Q: What surface of the target does this binder cover?

A: The binder, an antibody Fv, covers a mostly helical face of an addiction module antidote protein, where acidic side chains lie among threonines and lysines. The structures and every effect on binding are computed, not measured, reflecting how a structure prediction model rates the interface.

Q: The target sequence is: MTETTHKNTIEQVNGLTEIAEYMQDEELTTALTFIAKIILKPDIPLNVATVEIVRLQAIAAKMSFRATWMANVDKNDRGKKNIYYTAAEAINNLVSALKYTIR

The starting design is: VH: QVQLVQSGAEVKKPGASVKVSCKASGYDLDDYYMHWVRQAPGQGLEWMGYIYPVLGRTKYAQNFQDRVTMTRDTSISTAYMELSRLRSDDTAVYYCARLVWIGNRDRREYWGQGTTVTVSS VL: DIVMSQSPSSLSASVGDRVTITCKSSQSLYFSPKNRNLLAWYQQKPGKSPKLLIYWASNRASGVPDRFSGSGSGTDFTLTISSLQPEDFATYYCQQYYNGITFGQGTKLEIK

Predicted structure:
Amino acid sequence: MTETTHKNTIEQVNGLTEIAEYMQDEELTTALTFIAKIILKPDIPLNVATVEIVRLQAIAAKMSFRATWMANVDKNDRGKKNIYYTAAEAINNLVSALKYTIR
Amino acid sequence: QVQLVQSGAEVKKPGASVKVSCKASGYDLDDYYMHWVRQAPGQGLEWMGYIYPVLGRTKYAQNFQDRVTMTRDTSISTAYMELSRLRSDDTAVYYCARLVWIGNRDRREYWGQGTTVTVSS
Amino acid sequence: DIVMSQSPSSLSASVGDRVTITCKSSQSLYFSPKNRNLLAWYQQKPGKSPKLLIYWASNRASGVPDRFSGSGSGTDFTLTISSLQPEDFATYYCQQYYNGITFGQGTKLEIK
Repeated sequence: MTETTHKNTIEQVNGLTEIAEYMQDEELTTALTFIAKIILKPDIPLNVATVEIVRLQAIAAKMSFRATWMANVDKNDRGKKNIYYTAAEAINNLVSALKYTIR
Repeated sequence: QVQLVQSGAEVKKPGASVKVSCKASGYDLDDYYMHWVRQAPGQGLEWMGYIYPVLGRTKYAQNFQDRVTMTRDTSISTAYMELSRLRSDDTAVYYCARLVWIGNRDRREYWGQGTTVTVSS
Repeated sequence: DIVMSQSPSSLSASVGDRVTITCKSSQSLYFSPKNRNLLAWYQQKPGKSPKLLIYWASNRASGVPDRFSGSGSGTDFTLTISSLQPEDFATYYCQQYYNGITFGQGTKLEIK
């Protein structure tokens, strides 16, 4: 793992944490805290990284489902529904960075 | 038992800086945001900002943006708040707190005992 | 910044009284994605740290007696104490956590 790739992964965790704060999403915030603790270690075990990637993918799927549900149920609350699409995309980008970081 | 224990009272002159410590026990400091709140004598509560200890990421209230720095040392489970260019109206009790906010699933808050900072000319 | 205004600034009441304290925010605290109002109420006694009473505008924190209730939505919120006890004489603060954190100026509840 290069220093540039590692730094990029940390930056993506930081950005997604701001999204989770804005969303008031406790599940996402909890997952990001755990991942941050893992990625700050010099050598991430492959089995631990794989488990966390699966967890992030499940959260992204839930966010995508919530975005679709919000669009169908509350058409008057446009200010917040787009954030679920943004969160799902950001999580998927983090998953890609993590896979690249752990090789 | 979660406990937040703060450093002792401080007396400072205008223009100086103060650094208050907050030692966390009974949980992993990295797991929760740490907030700082102050209260001037006879006044209300004023939020100063937070730190996300695992990443060291901070957010400061606008009134403190220029003068406050929040840090942590995870190895000794301690958070810090430093306020520079002190004025007499910075005389207050300073609290660290783990608030019911995002990521706190047990819905419990913990507050430090408070640190009295007196700024006298 | 979201400004929080409490009313009244102080009040006197007797044990057994029902009291209400109001809090108004400069903008809505309703967070529609979670269907929650991001408002909390705190109690503080002299020389002590604040104690959380209510979060999400109406949810009692653990260990808080049933006589404390919160209500309201959007910009207007109320804390009600249905039957005052001697230990309830304190200062009460509302707090928004919608964007950053802001406290109301406080309401001092004194024994009559």

How do we tell the chains apart?

A: H: and L: mark the binder's heavy and light chains, and unprefixed residues are the target's. Numbering runs sequentially along each chain. Each variant is made from, and compared with, the working design, the best so far.

Q: What do L:Phe31→Tyr and L:Pro33→Leu do together in CDR-L1?

A: This variant is expected to be a stronger binder and becomes the working design. L:Tyr31 still lies against Met23 and Gln24, leaves Lys80 and adds a hydrogen bond to the Met23 backbone. L:Leu33 keeps Tyr84 and trades Lys80 for Arg66. Neither edit can be credited alone.

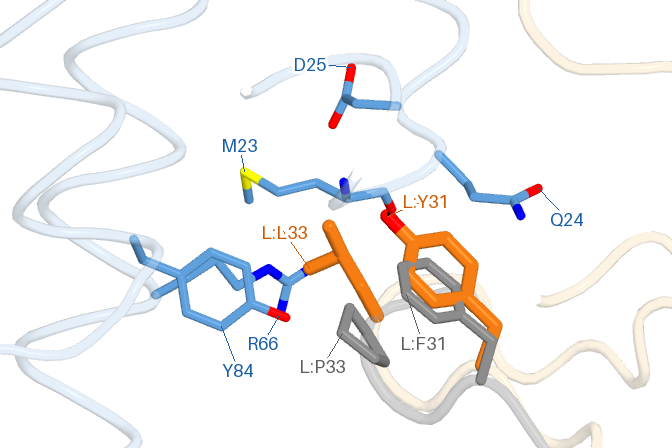
L:Phe31→Tyr and L:Pro33→Leu, with old side chains gray, new ones orange, and target residues including Met23, Arg66 and Tyr84 blue. Only one of the repeated predictions is pictured each time, with dashes for its possible hydrogen bonds; the description keeps to bonds found in a majority of the models.

Q: And H:Arg107→Tyr in CDR-H3 with L:Leu33→Trp?

A: Predicted binding is about the same, so neither is kept. The H:Arg107 salt bridge to Glu26 goes, while tryptophan meets Arg66 and Tyr84 as leucine does. The edits may each matter little, or may cancel.

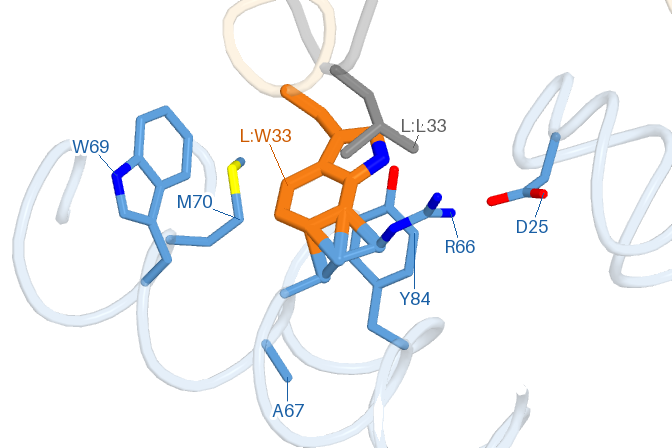
L:Leu33→Trp near Arg66, Met70 and Tyr84.

Q: What about H:Tyr52→Leu in CDR-H2?

A: A stronger binder is expected, and the edit carries forward. Tyrosine rests against Thr17 and Thr33 and hydrogen-bonds to the latter, whereas leucine only grazes them. Nearby H:Leu55 gains contact with Thr17, but the contacts do not really explain the improvement.

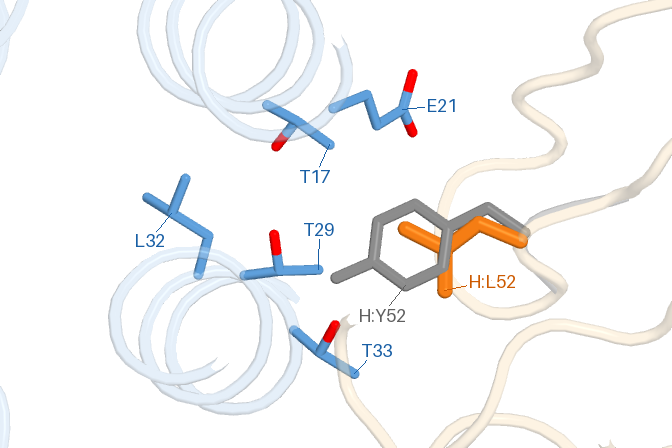
H:Tyr52→Leu beside Thr17 and Thr33.

Q: How does H:Tyr33→Phe in CDR-H1 fare?

A: It is expected to be a far weaker binder, so tyrosine stays. H:Tyr33 touches Glu21 and Thr29 and hydrogen-bonds to Glu21. The variant cannot be placed reliably, but since phenylalanine lacks only the hydroxyl, that bond is probably important.

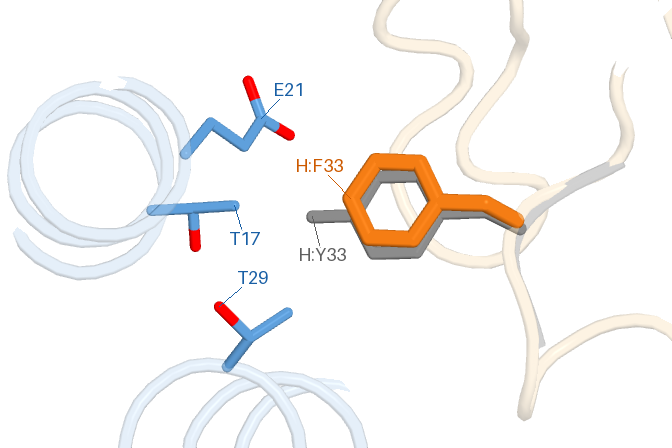
H:Tyr33→Phe overlaid on the earlier pose, with Thr17, Glu21 and Thr29.

Q: What happens with L:Lys34→Tyr in CDR-L1?

A: The prediction is a stronger binder, which becomes the working design. Lysine hardly reaches Asp25; tyrosine hydrogen-bonds to it and lies against Asp25, Glu27 and Lys62. A ring with a polar tip seems to suit this patch. Elsewhere, hydrogen bonds form from H:Arg57 to Asn14 and from the H:Gly103 backbone to Thr30.

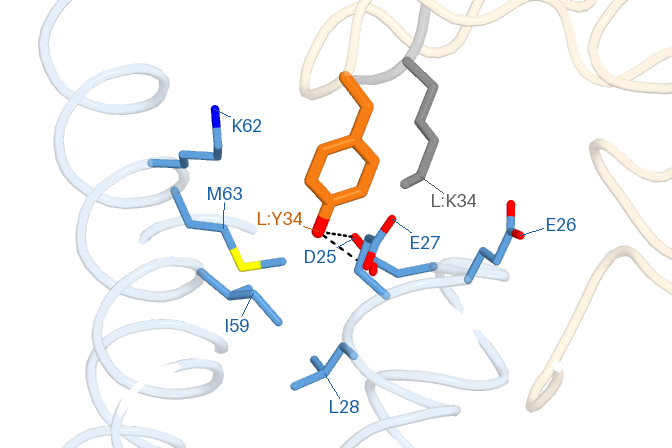
L:Lys34→Tyr among Asp25, Glu27 and Lys62.

Q: And H:Asn104→Arg in CDR-H3?

A: That is expected to be a weaker binder and is dropped. The asparagine's backbone hydrogen-bonds to Thr30, while arginine only skims Glu26 and Thr30. The binder shifts and H:Asp28 loses its salt bridge to Lys41, suggesting the longer side chain fits poorly.

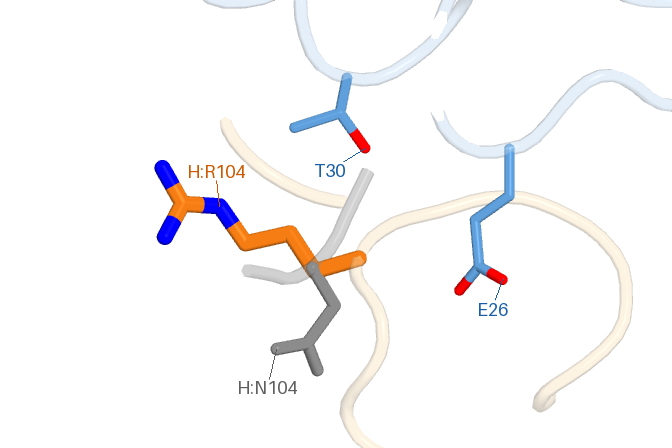
H:Asn104→Arg near Glu26 and Thr30.

Q: What does L:Tyr34→Leu do?

A: It gives a predicted weaker binder, so tyrosine remains. Leucine loses the Asp25 hydrogen bond and the Glu27 and Lys62 contacts, merely brushing Met23 and Gln24 in a shifted pose. Hydrophobicity alone appears insufficient here.

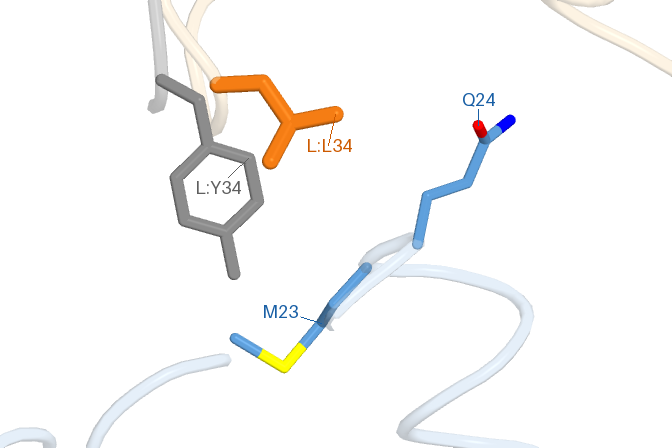
L:Tyr34→Leu with Met23 and Gln24.

Q: How about H:Gly103→Lys in CDR-H3?

A: A weaker binder is expected, and glycine stays. Lysine reaches Glu26 and Thr29, but the backbone hydrogen bond to Thr30 disappears and the binder moves. Glycine may permit a loop shape that a long side chain disrupts.

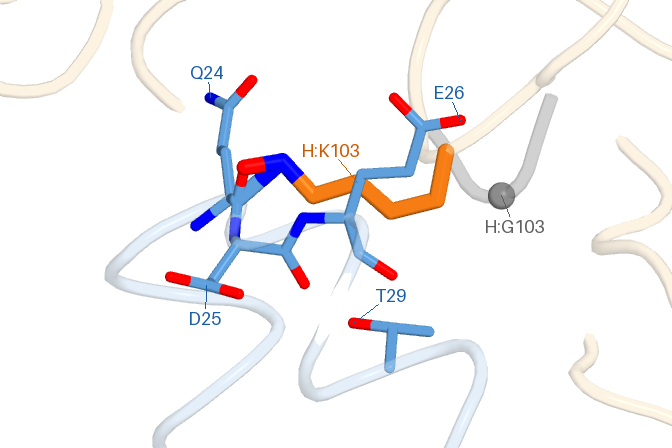
H:Gly103→Lys beside Glu26 and Thr29.

Q: In CDR-L3, what comes of L:Asn99→Leu?

A: This variant is predicted to be a weaker binder and is set aside. Asparagine scarcely meets Gln24, and leucine is similarly peripheral to Tyr22 and Gln24. The cost may be indirect, since H:Gly103 loses its bond to Thr30 and L:Tyr34 leaves Lys62.

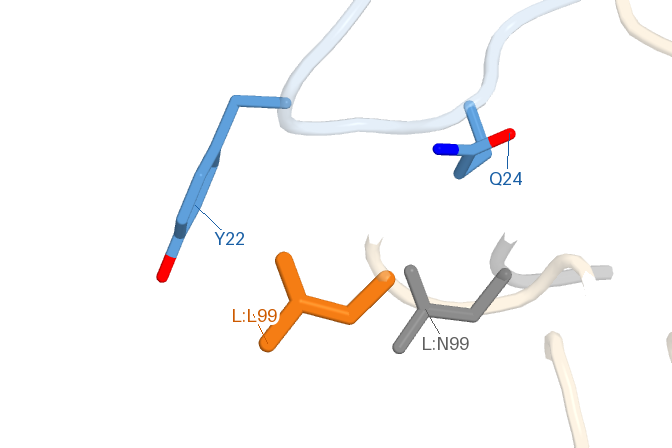
L:Asn99→Leu near Tyr22 and Gln24.

Q: And L:Leu33→Gln in CDR-L1?

A: Leucine stays, because glutamine is expected to make a weaker binder. In the working design, leucine nestles against Lys62, Met63 and Arg66; glutamine contacts Tyr84 instead. Methionine and the carbon stems of those basic residues probably prefer a nonpolar partner.

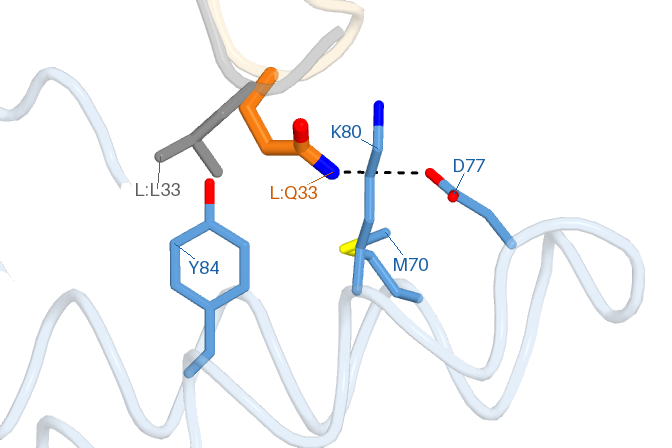
L:Leu33→Gln with Met70, Lys80 and Tyr84.

Q: What about H:Leu55→Val in CDR-H2 together with L:Tyr31→His?

A: The pair is expected to give a much weaker binder, and neither is kept. Leucine rests on Thr17 and Ala36, while the shorter valine makes only glancing contacts. Histidine replaces tyrosine's Asp25 hydrogen bond with one to the Met23 backbone, and the pose changes. Either edit, or both, could be responsible.

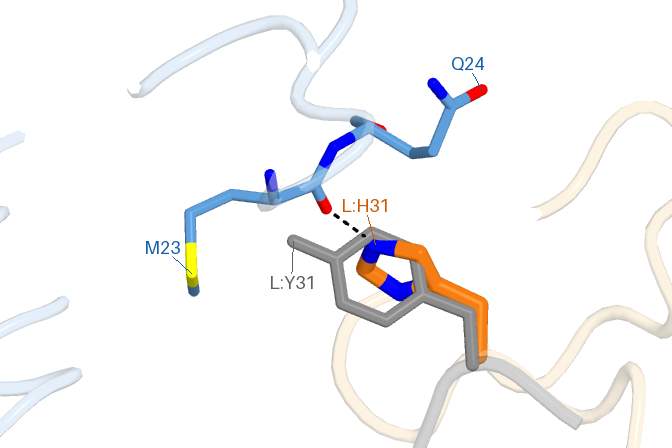
L:Tyr31→His beside Met23 and Gln24.

Q: How does H:Val54→Tyr in CDR-H2 turn out?

A: A far weaker binder is predicted, so valine remains. Valine sits against Ala36 and Lys37. The variant has no dependable pose, so crowding by the large ring against that helix is only an inference.

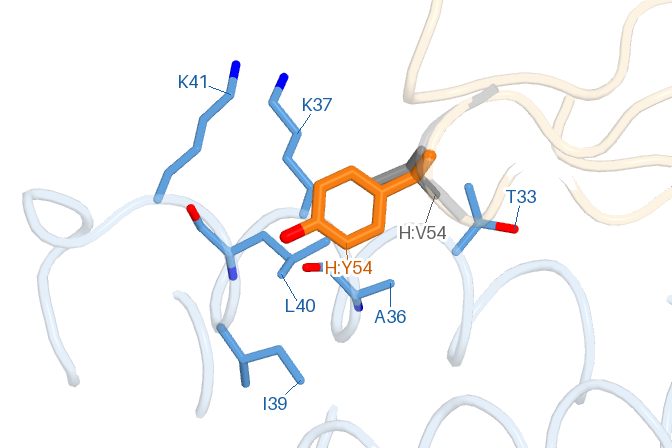
H:Val54→Tyr overlaid on the earlier pose, with Ala36, Lys37 and Leu40.

Q: What does L:Tyr31→Asp do?

A: It is expected to be a weaker binder and is dropped. Tyrosine hydrogen-bonds to Asp25 and touches Tyr84, whereas aspartate holds no consistent contact. It is probably too short, and Asp25 may repel it.

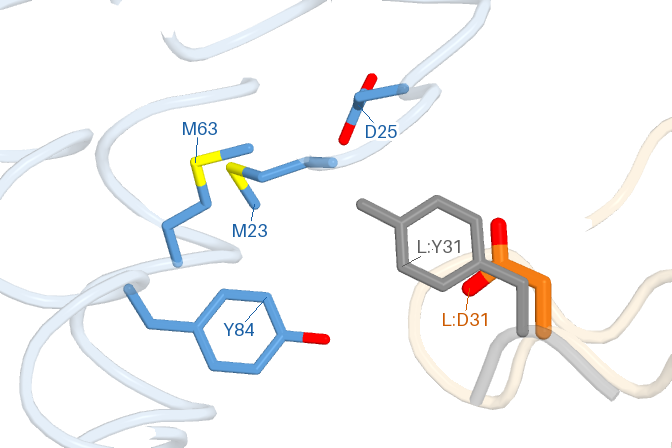
L:Tyr31→Asp near Asp25 and Tyr84.

Q: And H:Arg107→Lys with L:Tyr31→Phe?

A: The expected result is a weaker binder, leaving the working design unchanged. Lysine preserves the Glu26 salt bridge, while phenylalanine loses the Asp25 hydrogen bond and settles against Met23 and Gln24. The missing hydroxyl is a plausible cause, though this pair does not isolate it.

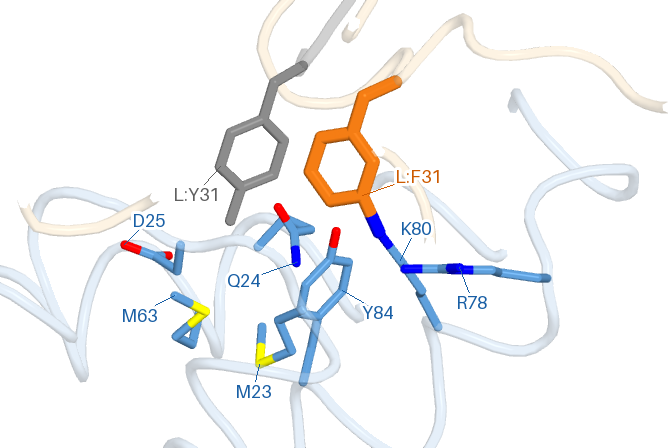
L:Tyr31→Phe with Met23, Gln24 and Asp25.

Q: What happens with H:Arg57→Ser in CDR-H2?

A: This is expected to be a far weaker binder, so arginine stays. It forms a salt bridge with Glu21, hydrogen-bonds to Asn14 and lies along Thr17 and Glu18. No trustworthy pose emerges with serine, which presumably lacks the necessary reach and charge.

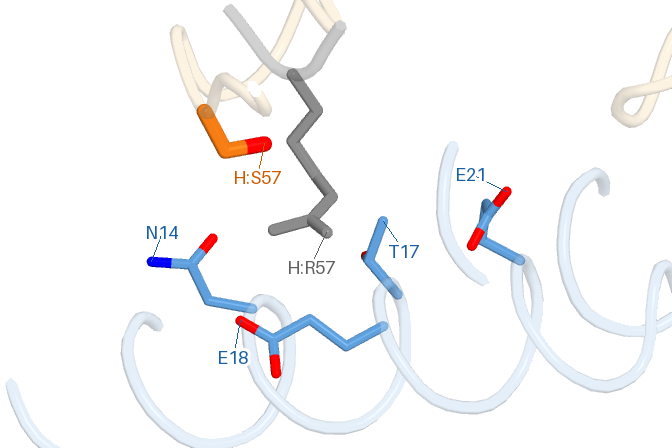
H:Arg57→Ser beside Asn14, Thr17, Glu18 and Glu21.

Q: How about H:Ile102→Gly in CDR-H3?

A: It is expected to be a stronger binder and becomes the working design. Isoleucine touches Thr29 and glycine makes no lasting contact, but neighboring H:Trp101 gains a hydrogen bond to the Gln24 backbone. Removing the branched side chain may let the loop settle better.

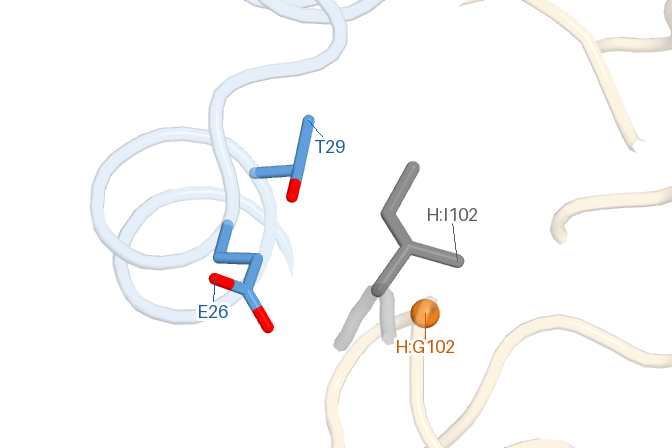
H:Ile102→Gly near Glu26 and Thr29.

Q: Which design is best overall?

A: The one combining L:Phe31→Tyr, L:Pro33→Leu, L:Lys34→Tyr, H:Tyr52→Leu and H:Ile102→Gly. It is expected to be a far stronger binder than the start, and its interface is predicted with confidence.

Its sequence is: VH: QVQLVQSGAEVKKPGASVKVSCKASGYDLDDYYMHWVRQAPGQGLEWMGYILPVLGRTKYAQNFQDRVTMTRDTSISTAYMELSRLRSDDTAVYYCARLVWGGNRDRREYWGQGTTVTVSS VL: DIVMSQSPSSLSASVGDRVTITCKSSQSLYYSLYNRNLLAWYQQKPGKSPKLLIYWASNRASGVPDRFSGSGSGTDFTLTISSLQPEDFATYYCQQYYNGITFGQGTKLEIK

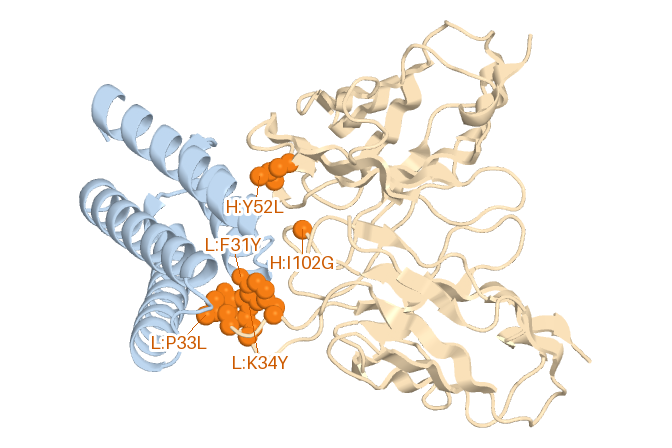
The final complex, with the target pale blue, the binder pale orange and side chains that differ from the start as orange spheres.

Q: What does this target want from a binder?

A: The predictions favor long hydrogen-bond donors around two acidic residues: H:Tyr33 and H:Arg57 at Glu21, and L:Tyr31 and L:Tyr34 at Asp25. They favor nonpolar side chains nearby, with H:Leu52 on Thr33, compact H:Val54 on Ala36 and L:Leu33 on Met63. H:Leu55 also meets Ala36, though its role is not isolated. Salt bridges link the CDR-H1 aspartates to Lys37 and Lys41, H:Arg105 to Glu52, and L:Arg36 to Glu26 and Glu27, but no variant edits those residues.

In CDR-H3, the predictions favor H:Gly102 and H:Gly103, with H:Trp101 bonding to Gln24 and the loop backbone to Thr30. They argue against long basic replacements for H:Gly103 or H:Asn104, a bulky ring in place of H:Val54, glutamine for L:Leu33, leucine for L:Asn99, and removing the groups that reach Glu21 and Asp25.